Client: Which surface does this minibinder cover? The target is a single-stranded DNA-binding protein from Sphingobacterium.

Target: MQHLTARVTQDARVKTFENGRSVVNFKVVKNRYYKNKEGKRIEQAEFFQCSYWRTAKIAPYITKGQVVELLGEPSADCYIGIDGKPVPVMRLKVNEIIFHSAQKKAEEKSTDNTNKNTAESSDDLPF

Starting binder: SLEELLEELLFWFEAVADELGGSTGSEDFYEFVREFLEQNPDASPEALMKAFEKFIERFMKEAED

Modelled complex:
């Protein structure tokens, strides 16, 4: 079980399957900071592909720029790129989400974005 | 691009596979892609997306029973 505070980099997208289950997919970034021997600040970004299955009702609150606290099960996966080289992918199956700061942004724009997201995600995958 | 599409489809596949606990990585996804392209060498991205949607629904249904 991993606890992660991160920033949403992609609005949540929802797929509802024929059995009635729904998945909420989104992406986050965790920036890490350390200093090298010279005292120079070095920043490294870790990206996570997140999936949440407990309810689709929280999807409108997961918007790009949101800072969220996530509790979930981490895993690693690989994608084979065009050049044939493996690309590592960090995944998180999220059990709990805590929102910290961006609800106002979701309220302000959700009607326009929600309509497009809903139309794109009827029985098709959101793209 | 095709690569960007495949990365996105893999994201959705792995979300389902993680929940179901039965996948050993992305082998089932790449087998689906390989078979689809062998049978449909000139397929459009839209055709691949439609075939993927049927694939992932089938994958989800098989886990129920």
């Amino acid at each position: 079980m991993q606890h992660l505070t991160a920033r949403v980099t992609q609005d949540a997208r929802v797929k509802t399957f024929e059995n009635g289950r729904s998945v909420v997919n989104f992406k986050v970034v965790k920036n890490r900071y350390y200093k090298n021997k010279e005292g120079k600040r070095i920043e490294q970004a870790e990206f996570f592909q997140c999936s949440y299955w407990r309810t689709a009702k929280i999807a409108p609150y997961i918007t790009k720029g949101q800072v969220v606290e996530l509790l979930g099960e981490p895993s690693a996966d690989c994608y084979i790129g065009i050049d044939g080289k493996p690309v590592p992918v960090m995944r998180l199956k999220v059990n709990e989400i805590i929102f910290h700061s961006a609800q106002k942004k979701a309220e302000e724009k959700s009607t326009d974005n929600t309509n497009k997201n809903t139309a794109e995600s009827s029985d098709d995958l959101p793209f | 691009s095709l690569e960007e599409l495949l990365e996105e489809l893999l994201f959705w596949f792995e979300a389902v596979a993680d929940e179901l606990g039965g996948s050993t990585g992305s082998e089932d996804f790449y087998e689906f892609v390989r078979e689809f392209l062998e049978q449909n060498p000139d397929a459009s991205p839209e055709a691949l997306m439609k075939a993927f949607e049927k694939f992932i629904e089938r994958f989800m249904k098989e886990a129920e029973d």

Consultant: It covers a face of strands and loops, where target Phe17, Trp53 and Tyr79 lie among basic residues. The binder's first helix makes most of the contacts, helped by its third. Every structure and binding effect here is computed, not measured.

Client: What does the first round, Ala15→Tyr/Glu57→Gln, do?

Consultant: Binder Ala15 grazes target Val23, Asn25, Ser51, Trp53 and Arg91; Glu57 meets target Lys15, Phe17 and Glu18. The pair is predicted to weaken binding greatly, leaving no reliable pose. Tyrosine may be too bulky here, though neither replacement is isolated.

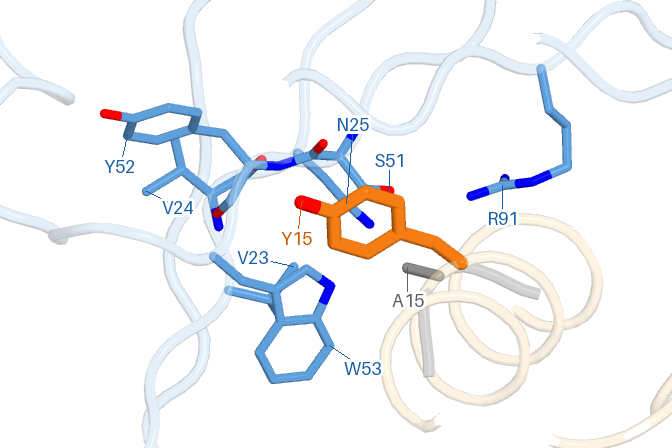
Ala15→Tyr overlaid on the earlier pose near target Asn25 and Trp53, with the old side chain gray, the new orange and the target blue. The close-ups each come from a single predicted structure, whose polar contacts are dashed; the description keeps to bonds found in a majority of the models.

Client: And Glu8→Trp?

Consultant: Glu8 forms salt bridges with target Arg13 and Lys27. The variant is inferior by the score. Tryptophan rests against both and Asn25, but packing probably cannot repay the lost charge pairing.

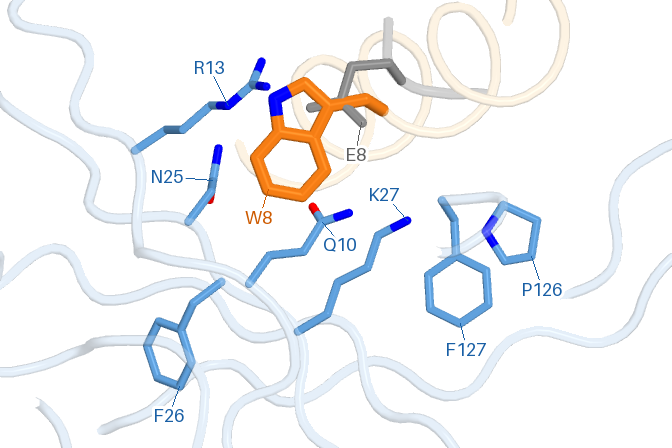
Glu8→Trp beside target Arg13, Asn25 and Lys27.

Client: What about Asp18→Glu/Ser26→Ala?

Consultant: Asp18 only brushes target Ser75, Arg91 and Lys93, and Ser26 has no consistent partner. Predicted binding is about unchanged. The longer glutamate reaches all three, while Ala26 stays unengaged; losing binder Glu8's bridge to target Lys27 may offset the gain.

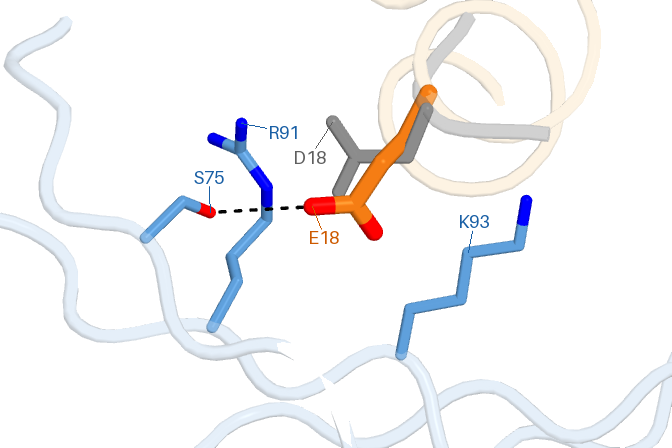
Asp18→Glu near target Ser75, Arg91 and Lys93.

Client: Next is Glu14→Ile/Glu53→Asp.

Consultant: In the first helix, Glu14 lies against target Arg91, near the like-charged Asp77; in the third, Glu53 pairs with target Lys15. The score hardly moves. Ile14 keeps the packing and Asp53 the salt bridge, suggesting both positions have some latitude.

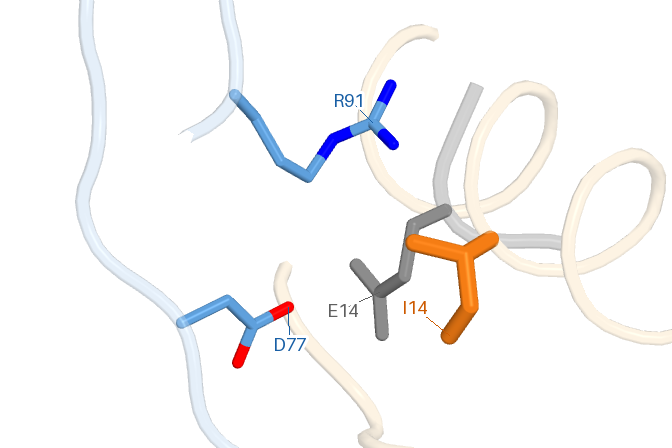
Glu14→Ile by target Asp77 and Arg91.

Client: And Asp18→Glu alone?

Consultant: The aspartate again has just glancing contact with target Ser75, Arg91 and Lys93. The result is level by the score. Glutamate hydrogen-bonds to Ser75, bridges to Arg91 and touches Lys93, but binder Glu8 again loses target Lys27, perhaps cancelling the benefit.

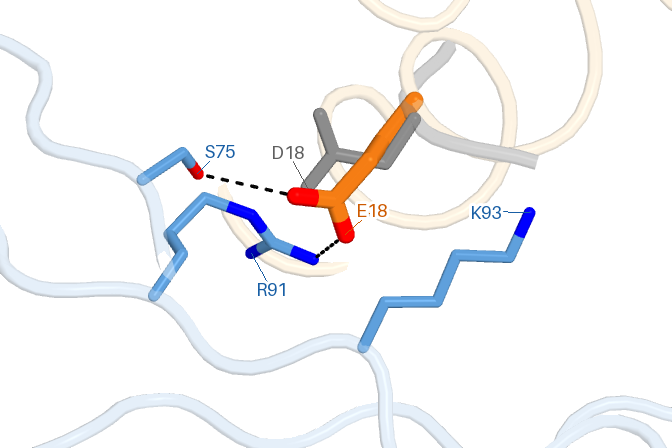
Asp18→Glu facing target Ser75, Arg91 and Lys93.

Client: How does Glu19→Leu/Met60→Tyr fare?

Consultant: Glu19 bridges to target Arg21 and Lys93 and leans on Trp53; Met60 sits against target Phe17, Arg21 and Trp53. This design is far inferior by the score, with no trustworthy pose. Lost charge pairing, crowding by tyrosine, or both could be responsible.

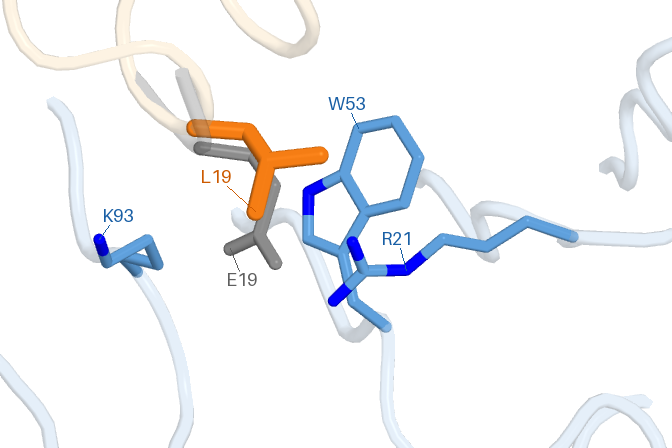
Glu19→Leu near target Arg21, Trp53 and Lys93.

Client: What about Leu20→Tyr?

Consultant: Leu20, in the first helix, has no lasting target contact. The replacement is predicted to strengthen binding, and this design becomes the template, the basis for further changes. Tyrosine packs against target Trp53 and hydrogen-bonds to Asn19 and Arg21. A ring with a polar tip seems well suited to this mixed patch.

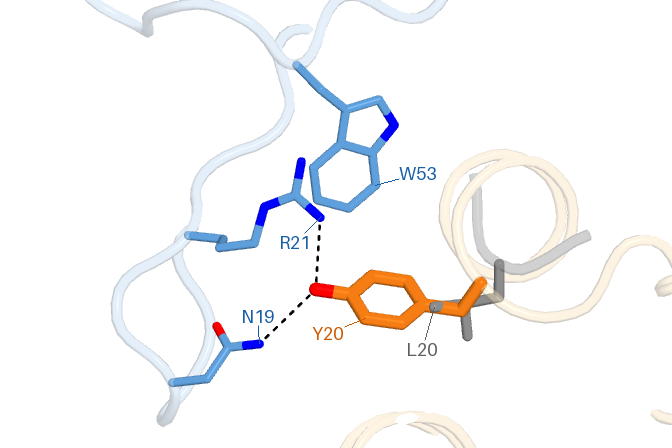
Leu20→Tyr with target Asn19, Arg21 and Trp53.

Client: On that template, Trp12→Glu/Glu53→Asn?

Consultant: Trp12 spreads over target Arg13, Val14, Lys15, Val23 and Asn25, while Glu53 pairs with Lys15. Modelled binding stays about the same. Glu12 now bridges to Lys15 and Asn53 hydrogen-bonds to it, which may compensate for the missing ring.

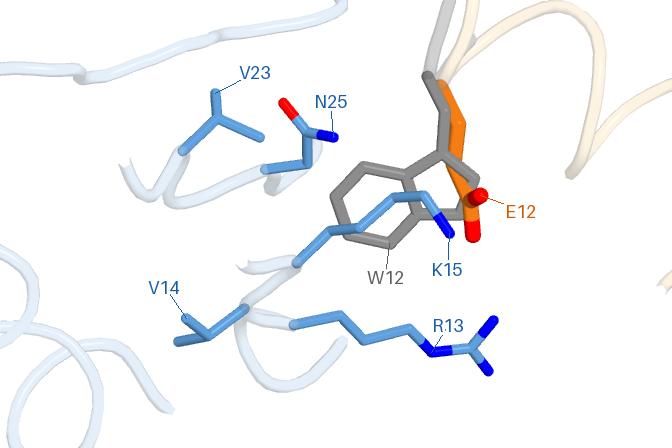
Trp12→Glu by target Arg13, Lys15 and Val23.

Client: And Glu8→Asp?

Consultant: In this template, Glu8 pairs only with target Arg13. The two designs are comparable by the score. Aspartate preserves the bridge, so charge appears to matter more than length.

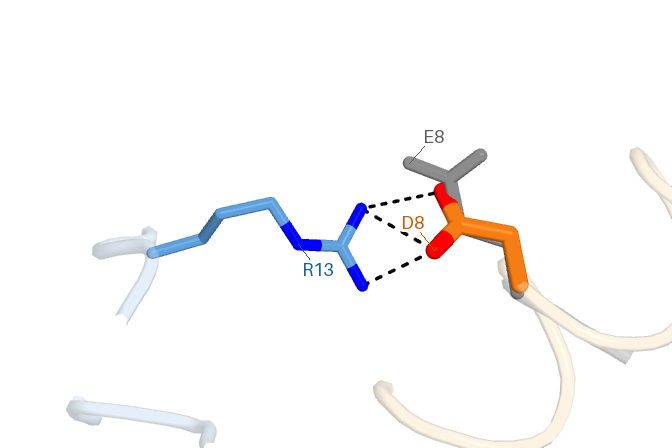
Glu8→Asp beside target Arg13.

Client: What happens with Glu57→Met/Glu64→Ser?

Consultant: Both are in the third helix. Glu57 touches target Phe17 and Glu18, hydrogen-bonding to the latter's backbone; Glu64 hydrogen-bonds to target Asn19. Together the replacements are predicted to weaken binding. Met57 merely rests against Glu18 and Asn19, Ser64 loses contact, and binder Tyr20 releases Asn19. This target loop probably favors hydrogen-bonding partners.

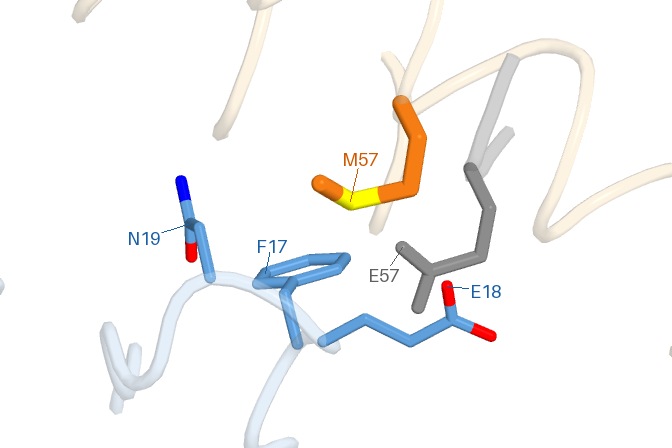
Glu57→Met near target Phe17, Glu18 and Asn19.

Client: How about Glu19→Val?

Consultant: Glu19 still lies on target Trp53 and pairs with Arg21 and Lys93. Valine is predicted to weaken binding sharply, and no dependable pose emerges. Like leucine earlier, it cannot form those salt bridges, which suggests the acid is an anchor.

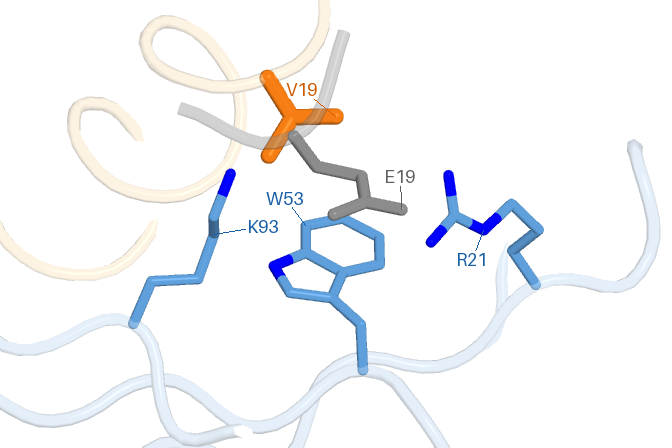
Glu19→Val near target Arg21, Trp53 and Lys93.

Client: And Phe11→Trp?

Consultant: Phe11 nestles against target Asn25, Phe26, Lys27, Gln49 and Cys50, and its backbone hydrogen-bonds to Asn25. By the score, tryptophan is far inferior. It keeps most of the packing but loses Cys50 and the hydrogen bond. The larger ring likely keeps the helix from seating properly.

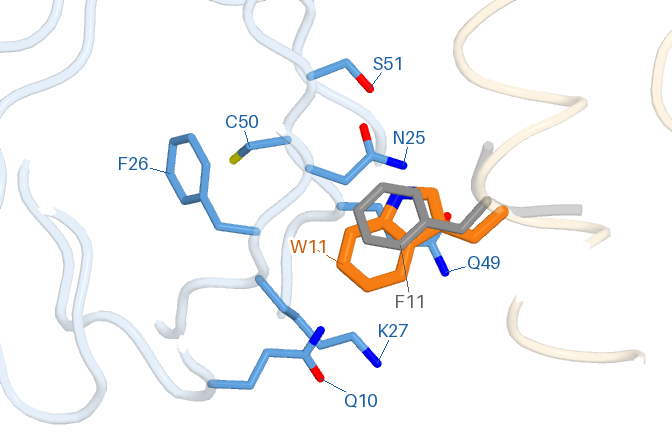
Phe11→Trp among target Asn25, Phe26, Lys27 and Gln49.

Client: What does Glu14→Arg do?

Consultant: Glu14 touches target Arg91 and sits near the acidic Asp77. Predicted binding is essentially unaltered. Arginine bridges to Asp77 but also lies against Arg91, so it may just trade one like-charged neighbor for another.

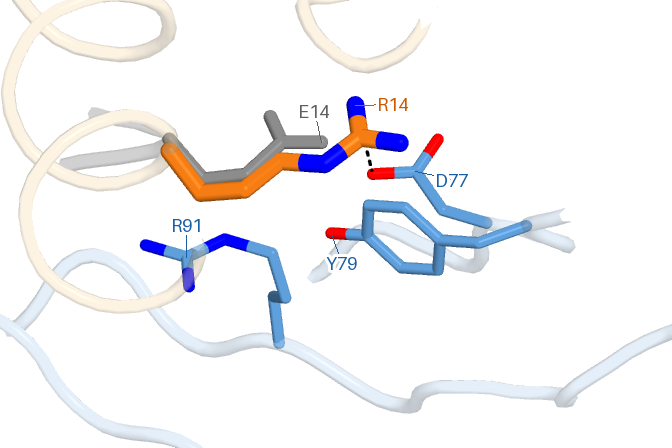
Glu14→Arg by target Asp77 and Arg91.

Client: And Asp18→Glu/Glu57→Asn?

Consultant: Binder Asp18 now pairs with target Arg91. Glu57 touches target Phe17 and bonds to the backbone of target Glu18, close to its negative charge. The combination is superior by the score and becomes the template. Binder Glu18 adds target Ser75 and Lys93 as partners, while Asn57 keeps the backbone bond without the repulsion. Asp18→Glu alone was neutral, which hints at a role for Asn57, but that was on a different template, so the credit remains uncertain.

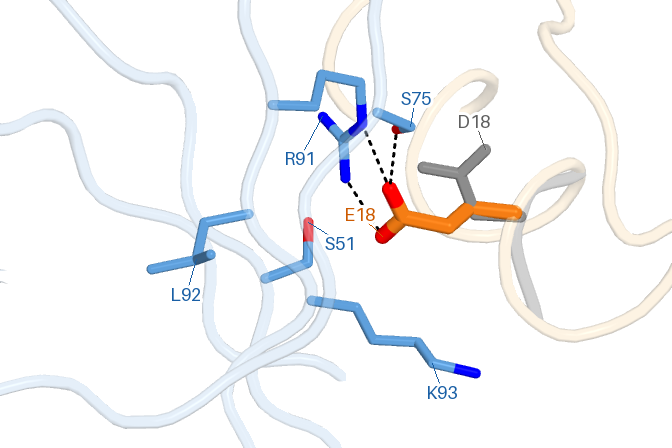
Asp18→Glu with target Ser75, Arg91 and Lys93.

Client: Next, Thr24→Asp?

Consultant: Thr24, in the loop after the first helix, rests against target Asp77. The replacement is predicted to weaken binding. Asp24 makes no stable contact, and binder Glu14 and Ser26 also let go of Asp77, plausibly because the acids repel.

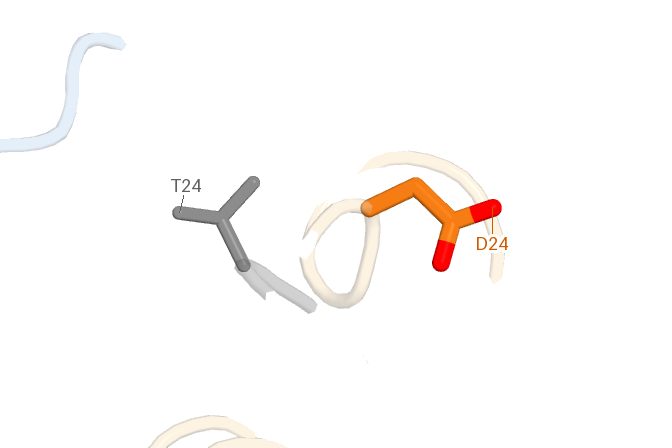
Thr24→Asp, with the old binder overlaid on the new pose and no target residue near enough to draw.

Client: What about Ala15→Ser?

Consultant: Ala15 lightly touches target Val23, Asn25, Ser51, Trp53 and Arg91. Serine proves inferior by the score, despite hydrogen bonds to Asn25, Ser51 and Arg91. Binder Glu14 and Ser26 lose contacts with target Asp77. As the tyrosine pair also suggested, there may be little room beyond a methyl group.

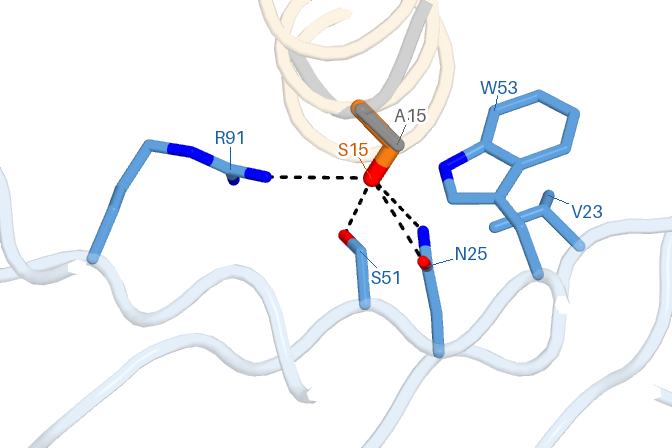
Ala15→Ser near target Asn25, Ser51 and Arg91.

Client: And Glu8→Trp/Leu10→Arg?

Consultant: Glu8 bridges to target Arg13, and Leu10 lies against target Tyr79. A large weakening of binding is predicted. Trp8 touches Arg13 and Asn25, and Arg10 still meets Tyr79, but binder Trp12 slips off target Val14 and Val23. Trp8 was already unfavorable alone; extra positive charge facing a basic surface may compound that.

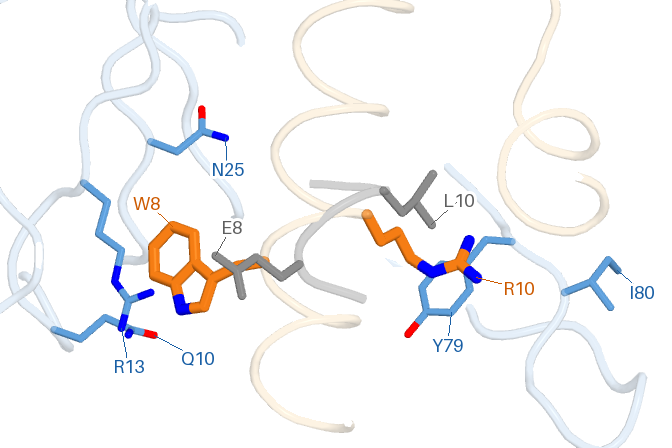
Glu8→Trp/Leu10→Arg near target Arg13, Asn25 and Tyr79.

Client: Which design comes out best overall?

Consultant: The one carrying Asp18→Glu/Leu20→Tyr/Glu57→Asn. It is far superior to the start by the score, with a confidently predicted interface.

Final binder: SLEELLEELLFWFEAVAEEYGGSTGSEDFYEFVREFLEQNPDASPEALMKAFEKFINRFMKEAED

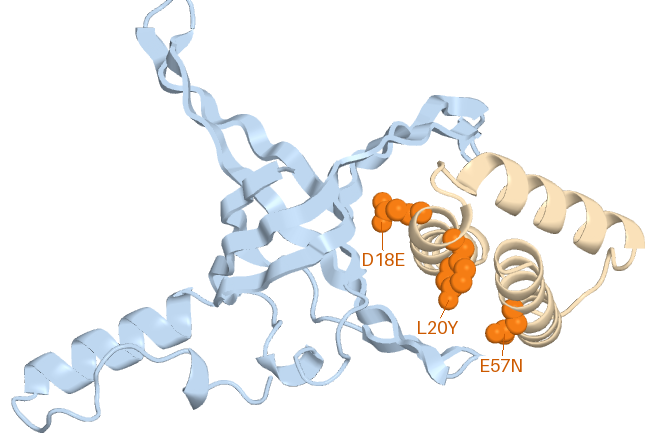
The final complex, with the target pale blue, the binder pale orange and the changed side chains as orange spheres.

Client: So what does this target want from a binder?

Consultant: The predictions favor a closely fitted first helix: phenylalanine at binder position 11, alanine at 15, and tyrosine at 20 against target Trp53. They favor glutamate at 19 for target Arg21 and Lys93, and an acid at 8 for target Arg13. Glutamate at 18 with asparagine at 57 is favored as a pair, and hydrogen-bonding partners at 57 and 64 seem to suit the target's Glu18–Asn19 loop. Binder positions 12, 14 and 53 look more tolerant.

The predictions argue against enlarging binder residues 11 or 15, putting hydrophobic side chains at 8 or 19, or placing an acid at 24 beside target Asp77. Extra contacts alone do not ensure stronger predicted binding.